# Designing a minibinder against an actinomycete ferredoxin subunit

The site on the nitrite reductase/ring-hydroxylating ferredoxin subunit from Actinomycetes posed a problem of mixed chemistry. Its strands and loops placed aromatic and aliphatic side chains among charged ones, so a binder had to cover nonpolar surface while replacing the hydrogen bonds that polar groups would otherwise make with water. Mutations were tried in an 88-residue helical minibinder, and each variant was built on and compared with the running best. All structures and binding outcomes described here came from computation, not experiment.

Target sequence: MSARIDLGAVEEFEEGVLQVRQVSSRQIGVARWQGKFYALRNICPHQSAPLCAGRLLSGVREGDEVGTIESDDGAPVVTCPWHGWEFHLDSGESLWDPRYRVRAYAVAVENGRVMLEMRR

Starting binder sequence: GLGIKFEELPNNPPKPEDLARVIVDQIKDEVKREYRKIESPKKRDDYLRLLMVLIYAEIRKRSSYSVEYIDDVMFPIRMRIRDELANQ

Predicted complex (target, then binder):
Amino acid sequence: MSARIDLGAVEEFEEGVLQVRQVSSRQIGVARWQGKFYALRNICPHQSAPLCAGRLLSGVREGDEVGTIESDDGAPVVTCPWHGWEFHLDSGESLWDPRYRVRAYAVAVENGRVMLEMRR
Amino acid sequence: GLGIKFEELPNNPPKPEDLARVIVDQIKDEVKREYRKIESPKKRDDYLRLLMVLIYAEIRKRSSYSVEYIDDVMFPIRMRIRDELANQ
Repeated sequence: MSARIDLGAVEEFEEGVLQVRQVSSRQIGVARWQGKFYALRNICPHQSAPLCAGRLLSGVREGDEVGTIESDDGAPVVTCPWHGWEFHLDSGESLWDPRYRVRAYAVAVENGRVMLEMRR
Repeated sequence: GLGIKFEELPNNPPKPEDLARVIVDQIKDEVKREYRKIESPKKRDDYLRLLMVLIYAEIRKRSSYSVEYIDDVMFPIRMRIRDELANQ
């Protein structure tokens, strides 16, 4: 079963800014990135750093050509402030180590409100 | 990709600072050369971000060291690379 929580009006969320909301006993980071909304738990699965105090950035990966690097604005990440571990905003998966994942939540916009879906 | 490769790692983990020094000594000339080719500050940051990911992955691949120990090695690696790139 899941609960839907109203996190606020769309206008409260600035583009490119990660904002923390208290939802029950959890801190949830909410990001607006290129018009889309994302939500992650504010705890790095590695050593429990406040993950959402980190930077919002485009994802990076090795390019198809040798020695090249590609950034992907459609694949945003958050970088942990303690060790620089990077996590995909959409899935919560770590770019550094695929065995680590932060809890990501589905987010929808309904009637101008940002709605978080939390599973029980 | 970026061609990050280093010599075989010891079975017994050395002091993190010692391993960091050995790893950086092996890659610093290439890192400095590639970093200096990049004109955009954003792309320089992208390079360093990816470099850390790849160094971590290579240590994980070539060793049975714990994640905690590798973290202890990555900190001095980052600092030494920063120093190498700030060298005048």

## 1. E34M

E34M was examined first, and predicted binding was enhanced by it. Glu34, in binder helix 1, had made no steady contact, whereas methionine grazed target Gly67. So light a touch explained little, although an uncharged side chain may have suited this acidic target loop better. The mutation was carried forward.

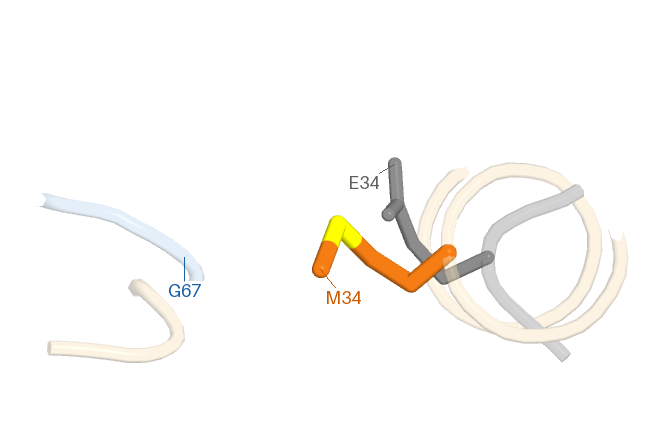
E34M near target Gly67, with the old side chain in gray, the new one in orange and target residues in blue. Throughout, dashed lines are the polar contacts of just the one model drawn; a bond that most other predictions lack is treated as absent in the text.

## 2. D46E/R49K/Y56K/R60N

When D46E/R49K/Y56K/R60N was put into the binder, predicted affinity fell sharply. No reliable pose emerged. All four positions lay in helix 2, where Asp46 had rested on target Val60, Arg49 had paired with target Glu86, Tyr56 had lain against target Trp85 and Trp96, and Arg60 had paired with target Asp97. The loss could not be assigned to any one mutation.

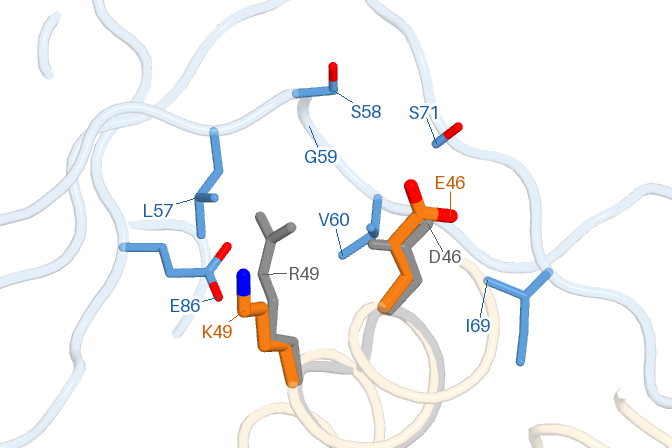
R49K and D46E, with the variant laid onto the earlier design's pose, near target Leu57, Ser58, Val60 and Glu86.

## 3. L54P

In the modelled complex, the L54P variant bound less favorably than the running best. Leu54 had leaned on target Glu62, but proline made no steady contact. The binder's N-terminus also lost contacts with target Glu62 and Gly67, although binder Asp71 gained some with target His46 and Trp85. Proline lacks a backbone NH and probably disturbed helix 2.

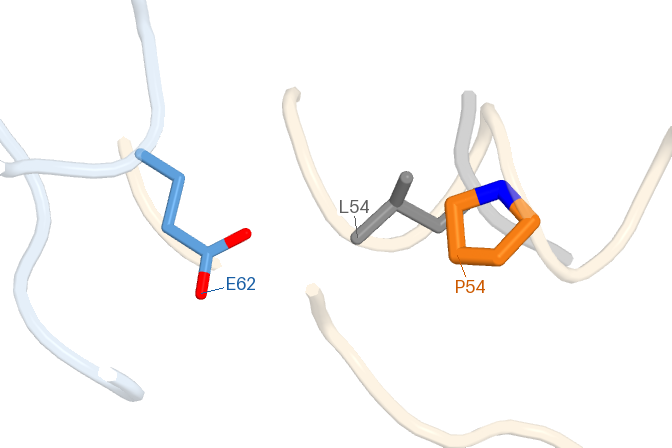
L54P beside target Glu62.

## 4. R49K

The R49K variant showed greatly reduced predicted binding. Binder Arg49 had lain across target Leu57 and Val60, hydrogen-bonded to the backbone of Ser58 and formed a salt bridge with Glu86. With lysine, the binder could not be placed with confidence. Positive charge alone seemed insufficient, presumably because arginine's longer reach and branched guanidinium group could serve both polar partners at once.

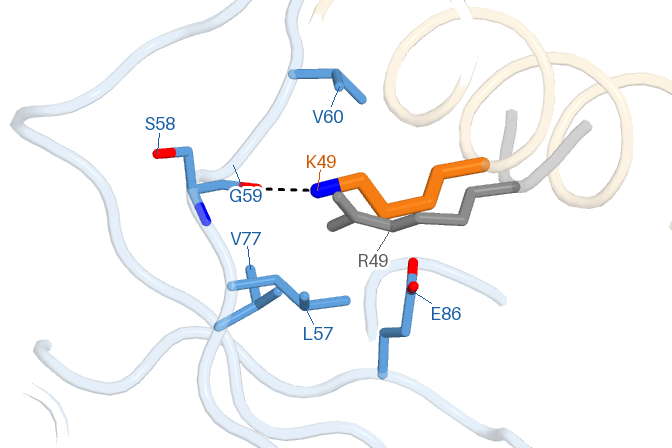
R49K among target Leu57, Ser58, Val60 and Glu86.

## 5. R60H

In the R60H variant, predicted recognition of the target was poorer. Binder Arg60 had formed a salt bridge with target Asp97 and lain against Arg99, despite their like charges. Histidine, shorter and mostly neutral, only brushed both. The salt bridge was apparently worth more than the nearby repulsion cost.

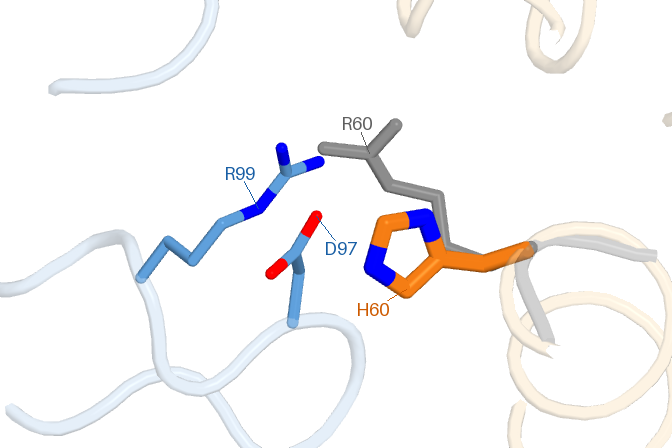
R60H beside target Asp97 and Arg99.

## 6. Y47M/L50Q/R60K/V67I

Here Y47M/L50Q/R60K/V67I was examined, and predicted binding was greatly diminished. Binder Tyr47 and Leu50 had covered target Ile69, Arg60 had paired with target Asp97, and Val67 in helix 3 had touched target Trp85. The variant had no trustworthy pose. Placing a polar glutamine against Ile69 may have contributed, but its effect was not isolated.

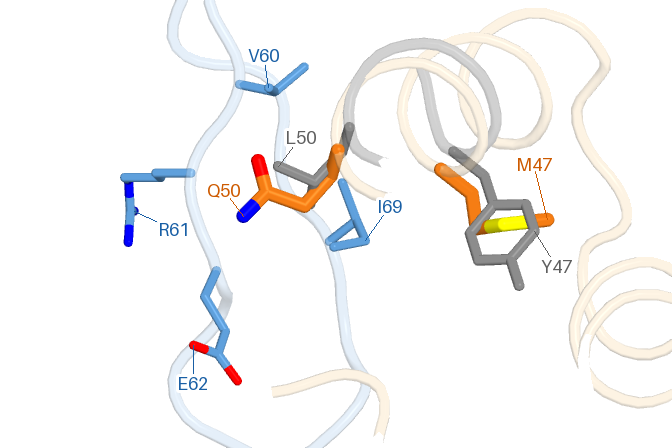
L50Q and Y47M near target Val60, Arg61, Glu62 and Ile69.

## 7. V53I

When V53I was introduced, predicted affinity rose. Val53, in binder helix 2, had contacted target Trp96; isoleucine kept that contact and also reached Leu95. The added carbon plausibly filled space against this nonpolar patch while preserving valine's branched shape. V53I joined E34M in the running best.

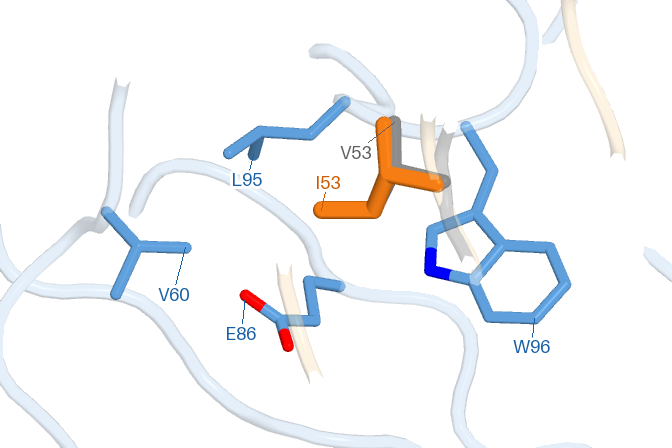
V53I near target Val60, Glu86, Leu95 and Trp96.

## 8. R49E

In the modelled complex, the R49E variant bound far less favorably than the running best. No dependable pose was found. Glutamate at this binder position could not donate arginine's hydrogen bond to the target Ser58 backbone, and it would probably repel target Glu86, the former salt-bridge partner.

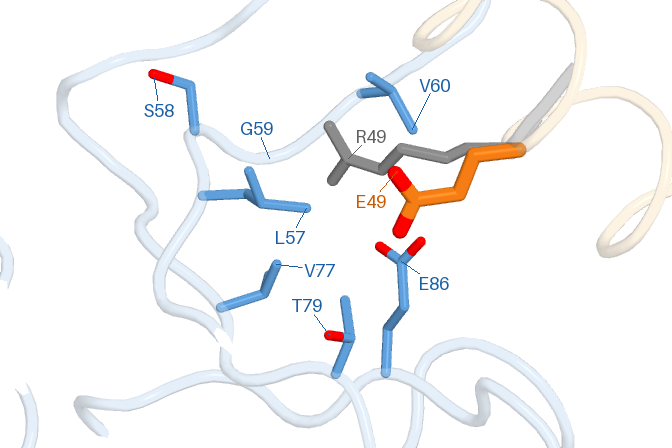
R49E, with the variant laid onto the earlier design's pose, near target Leu57, Ser58, Val60 and Glu86.

## 9. E68H

The E68H variant showed essentially unchanged predicted binding. Glutamate and histidine at this position in binder helix 3 both merely skimmed target Gln47, suggesting a rim position where charge mattered little. The mutation was not retained.

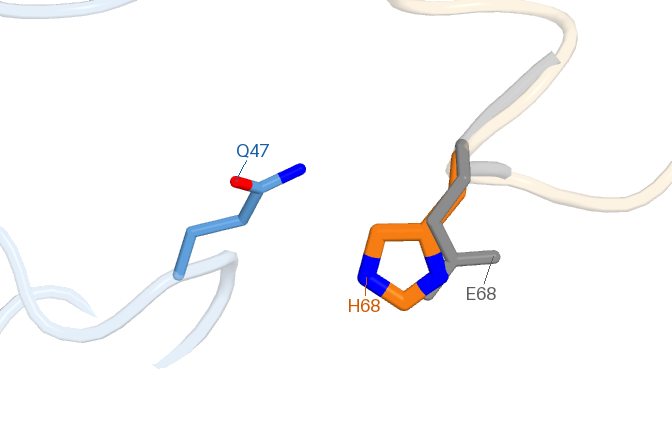
E68H beside target Gln47.

## 10. L50M

In the L50M variant, predicted recognition was intact. Like binder Leu50, methionine lay against target Arg61, Glu62 and Ile69, and it additionally reached Val60. Elsewhere, binder Asp71 lost its hydrogen bond to target Gln47. The changes may have offset one another, or each may have mattered little. Leucine was kept.

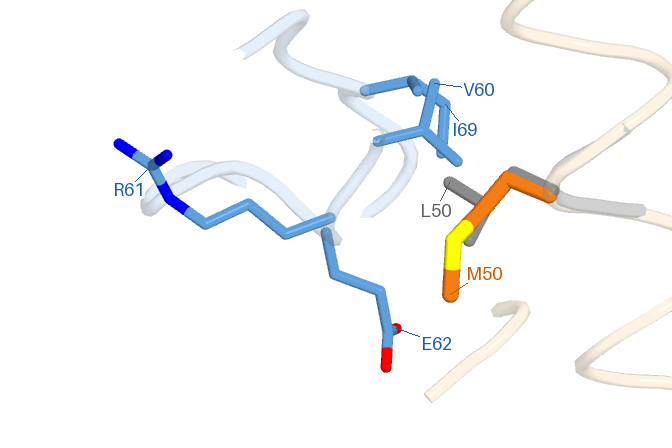
L50M against target Val60, Arg61, Glu62 and Ile69.

## 11. K43H

Here K43H was examined, and predicted binding was largely unaffected. Neither side chain at this position in binder helix 2 engaged the target steadily. Binder Gly1 lost its backbone hydrogen bond to target Glu62 without evident cost. The running best stood.

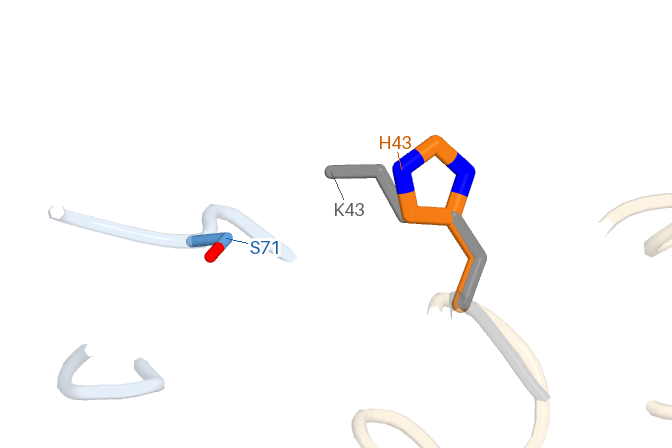
K43H near target Ser71.

## 12. I53L/L54E/Y56F/V67R

When I53L/L54E/Y56F/V67R was put into the binder, predicted affinity dropped steeply. The pose became uncertain. The mutations reshaped the side chain facing target Leu95 and Trp96, put an acid where Leu54 had met target Glu62, removed the hydroxyl that had bonded to target Asp97, and put a charge where Val67 had met target Trp85 and Tyr100. Any of these could have contributed.

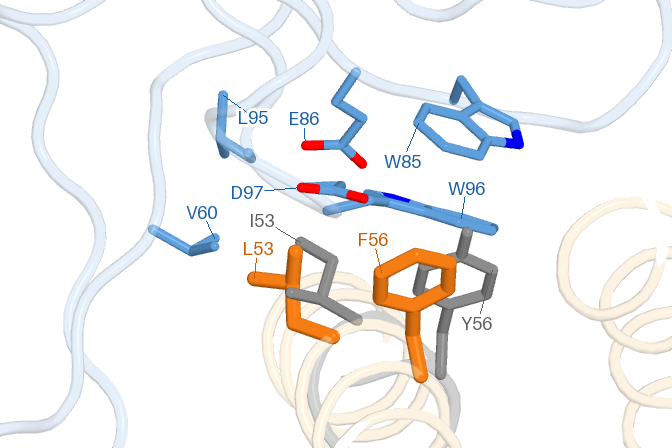
Y56F and I53L near target Trp85, Leu95, Trp96 and Asp97.

## 13. M34S/Y56F/D71Q/M74E

In the modelled complex, the M34S/Y56F/D71Q/M74E variant bound much less favorably than the running best. Binder Ser34 lost the contact with target Gly67, Phe56 kept only target Trp96, and Arg60 traded its salt bridge to target Asp97 for other contacts with that loop. Binder Gln71 stayed on target His46 but exchanged Gln47 and His83 for Tyr100. Binder Glu74 lay against target His83, Trp85 and Trp96, where burying a carboxylate may have been costly, though no single cause was established.

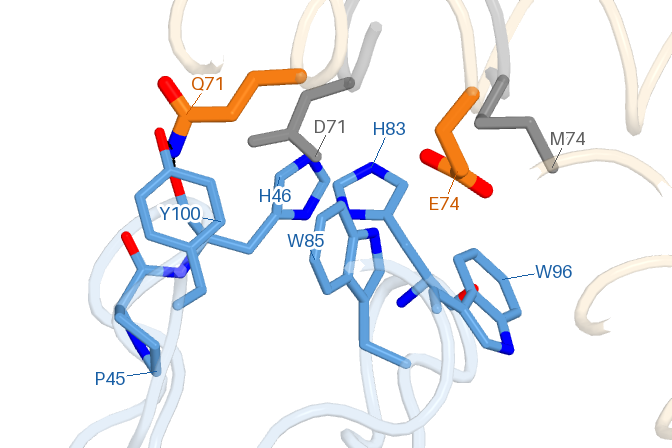
D71Q and M74E, with the old binder laid onto the new pose, near target His46, His83, Trp85, Trp96 and Tyr100.

## 14. G1N

The G1N variant showed about the same predicted binding as the running best. The binder's first residue kept its backbone hydrogen bond to target Glu62 but lost the one to Gly67, which therefore seemed dispensable on its own. Glycine was retained.

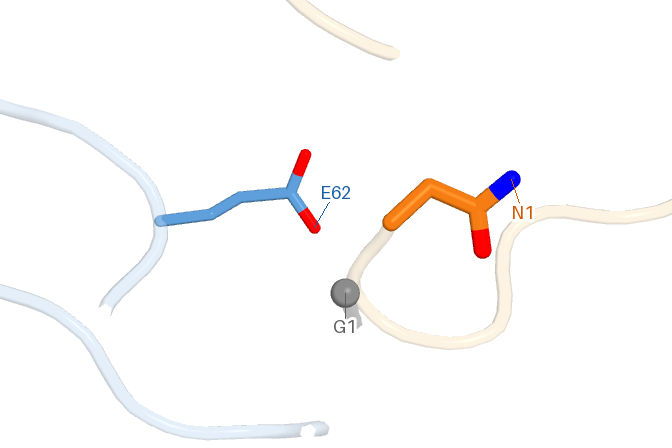
G1N beside target Glu62.

## 15. S40E/I53K/Y56H/D71N

In the S40E/I53K/Y56H/D71N variant, predicted recognition was far poorer. Binder loop position 40 remained out of contact. Binder Lys53 lost target Leu95 and only grazed Trp96, while His56 contacted Trp96 alone. Binder Asn71 left target His46, Gln47 and His83 for Trp85 and Asp97, and binder Arg60 lost its salt bridge. New contacts, including a salt bridge from binder Glu68 to target Arg99, did not compensate. The pattern suggested a shifted pose, without identifying the mutation responsible.

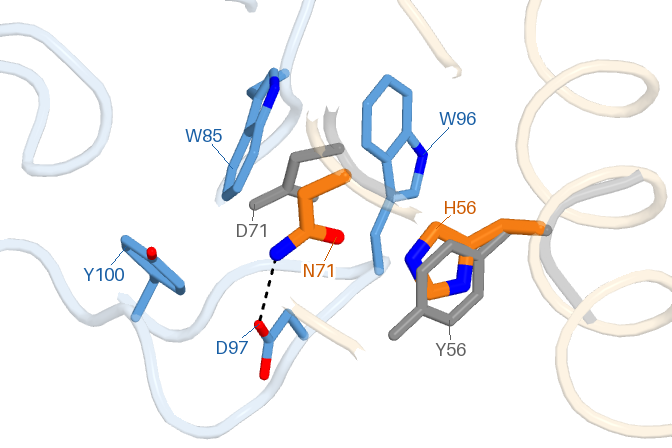
D71N and Y56H, with the old binder laid onto the new pose, near target Trp85, Trp96, Asp97 and Tyr100.

## 16. D71E

Here D71E was examined, and predicted binding was severely diminished. Asp71, in binder helix 3, had hydrogen-bonded to target His46 and Gln47 and rested on His83. Glutamate still touched His46 but bonded to Trp85 instead. Since the charge was unchanged, the extra methylene probably carried the carboxylate past its original partners.

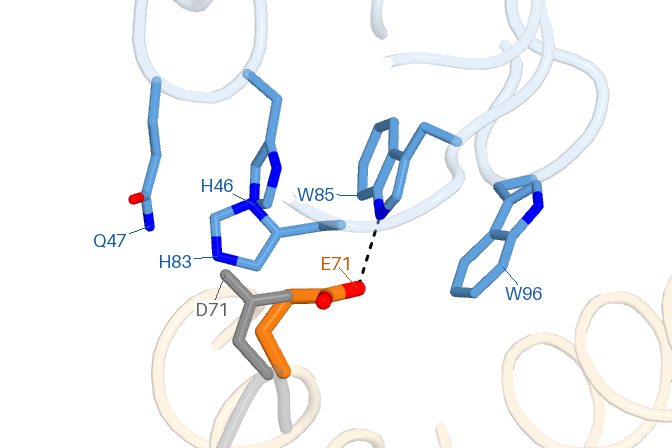
D71E among target His46, Gln47, His83, Trp85 and Trp96.

## 17. D46F

When D46F was introduced, predicted affinity fell substantially. Phenylalanine kept binder Asp46's contact with target Val60 and added one with Ser71. Binder Leu2 gained contact with target Glu62, but Gly1 lost both backbone hydrogen bonds. Each of those bonds had separately been dispensable, so the contacts did not clearly explain the size of the loss. The ring may have been too bulky here.

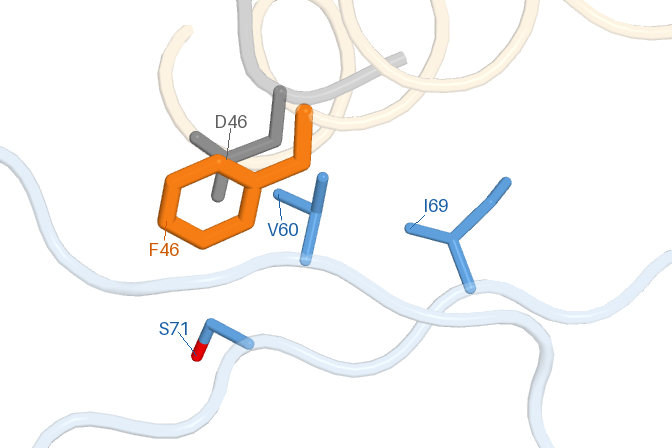
D46F near target Val60, Ile69 and Ser71.

## 18. R49I

In the modelled complex, the R49I variant bound far less favorably than the running best. Again no credible pose emerged. Isoleucine might have suited target Leu57 and Val60, but it offered nothing to Ser58 or Glu86. Together with the lysine and glutamate variants, this suggested that binder position 49 needed arginine's particular combination of reach, charge and hydrogen-bond donors.

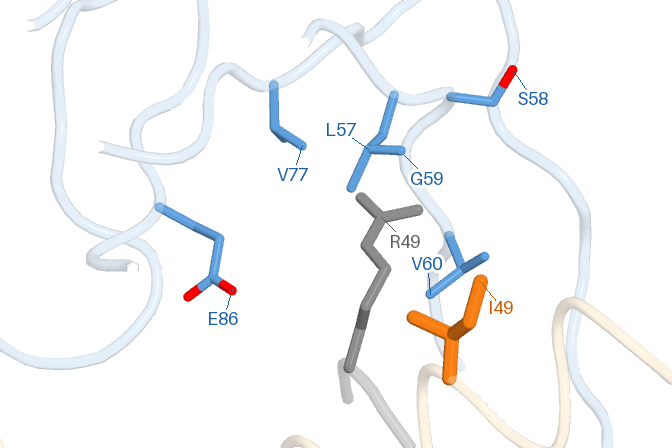
R49I among target Leu57, Ser58, Val60 and Glu86.

## 19. I38Y/Y47V/L50A/Y56H

The I38Y/Y47V/L50A/Y56H variant showed improved predicted binding. In a binder loop, Ile38 had only brushed target Ile69, whereas Tyr38 hydrogen-bonded to its backbone. Binder Val47 now made little contact with Ile69, and Ala50 kept that contact while releasing target Arg61 and Glu62. Binder His56 stayed on target Trp85 and Trp96 and exchanged tyrosine's hydrogen bond to Asp97 for one to the Trp96 backbone. Elsewhere, binder Leu54 and Val67 lost contact with target Glu62 and Trp85, respectively.

The smaller side chains may have let the helix settle and made room for Tyr38. No mutation could be credited alone, and Y56H had fared differently in variant 15. All four were carried forward.

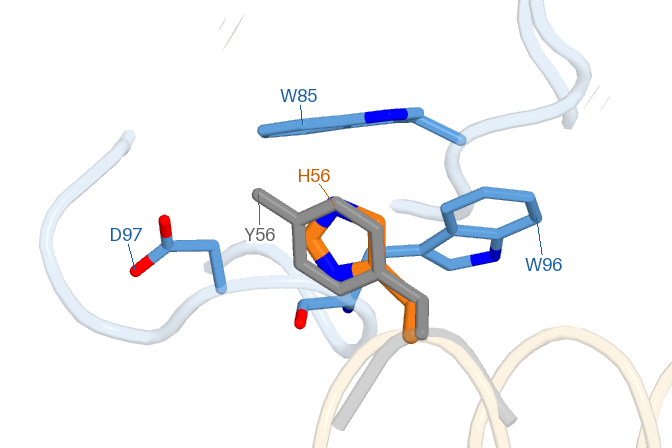
Y56H against target Trp85, Trp96 and Asp97.

## What the predictions favored at this site

The best design overall carried E34M/I38Y/Y47V/L50A/V53I/Y56H. It was predicted to bind far better than the starting design, with a confidently modelled interface.

Final binder sequence: GLGIKFEELPNNPPKPEDLARVIVDQIKDEVKRMYRKYESPKKRDDVLRALMILIHAEIRKRSSYSVEYIDDVMFPIRMRIRDELANQ

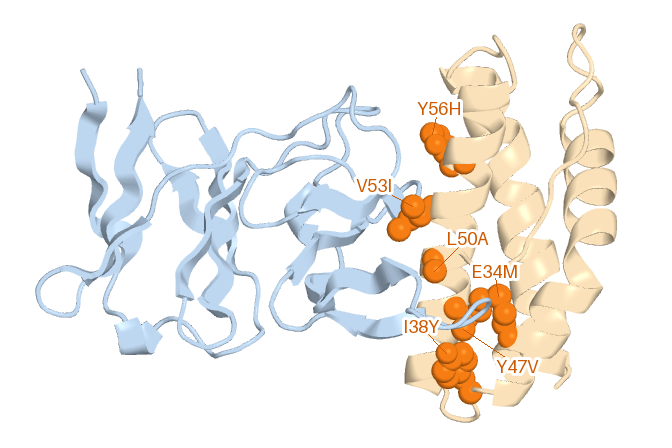
The whole final complex, with the target in pale blue, the binder in pale orange and side chains that differ from the start as orange spheres.

The predictions favored precisely fitted polar anchors: arginine at binder position 49 for target Ser58 and Glu86, aspartate at 71 for target His46, and arginine at 60 for target Asp97. Binder Asp45 and Arg78 also engaged target Arg55 and the His83 backbone, but were never varied.

Target Trp96 was best covered by uncharged side chains, with binder Ile53 reaching Leu95 as well, Met52 and Met74 alongside, and a hydrogen-bonding ring at 56. Around target Ile69, the favored arrangement was binder Met34 and Tyr38 with small nonpolar residues at 47 and 50, although the last three were supported only as part of a combination. Binder positions 1, 43 and 68 tolerated the substitutions tried.

The predictions disfavored proline within helix 2, a bulky ring at binder position 46 and probably charges against the target's tryptophans. Above all, they disfavored replacing Arg49 or lengthening Asp71, even when the charge was preserved.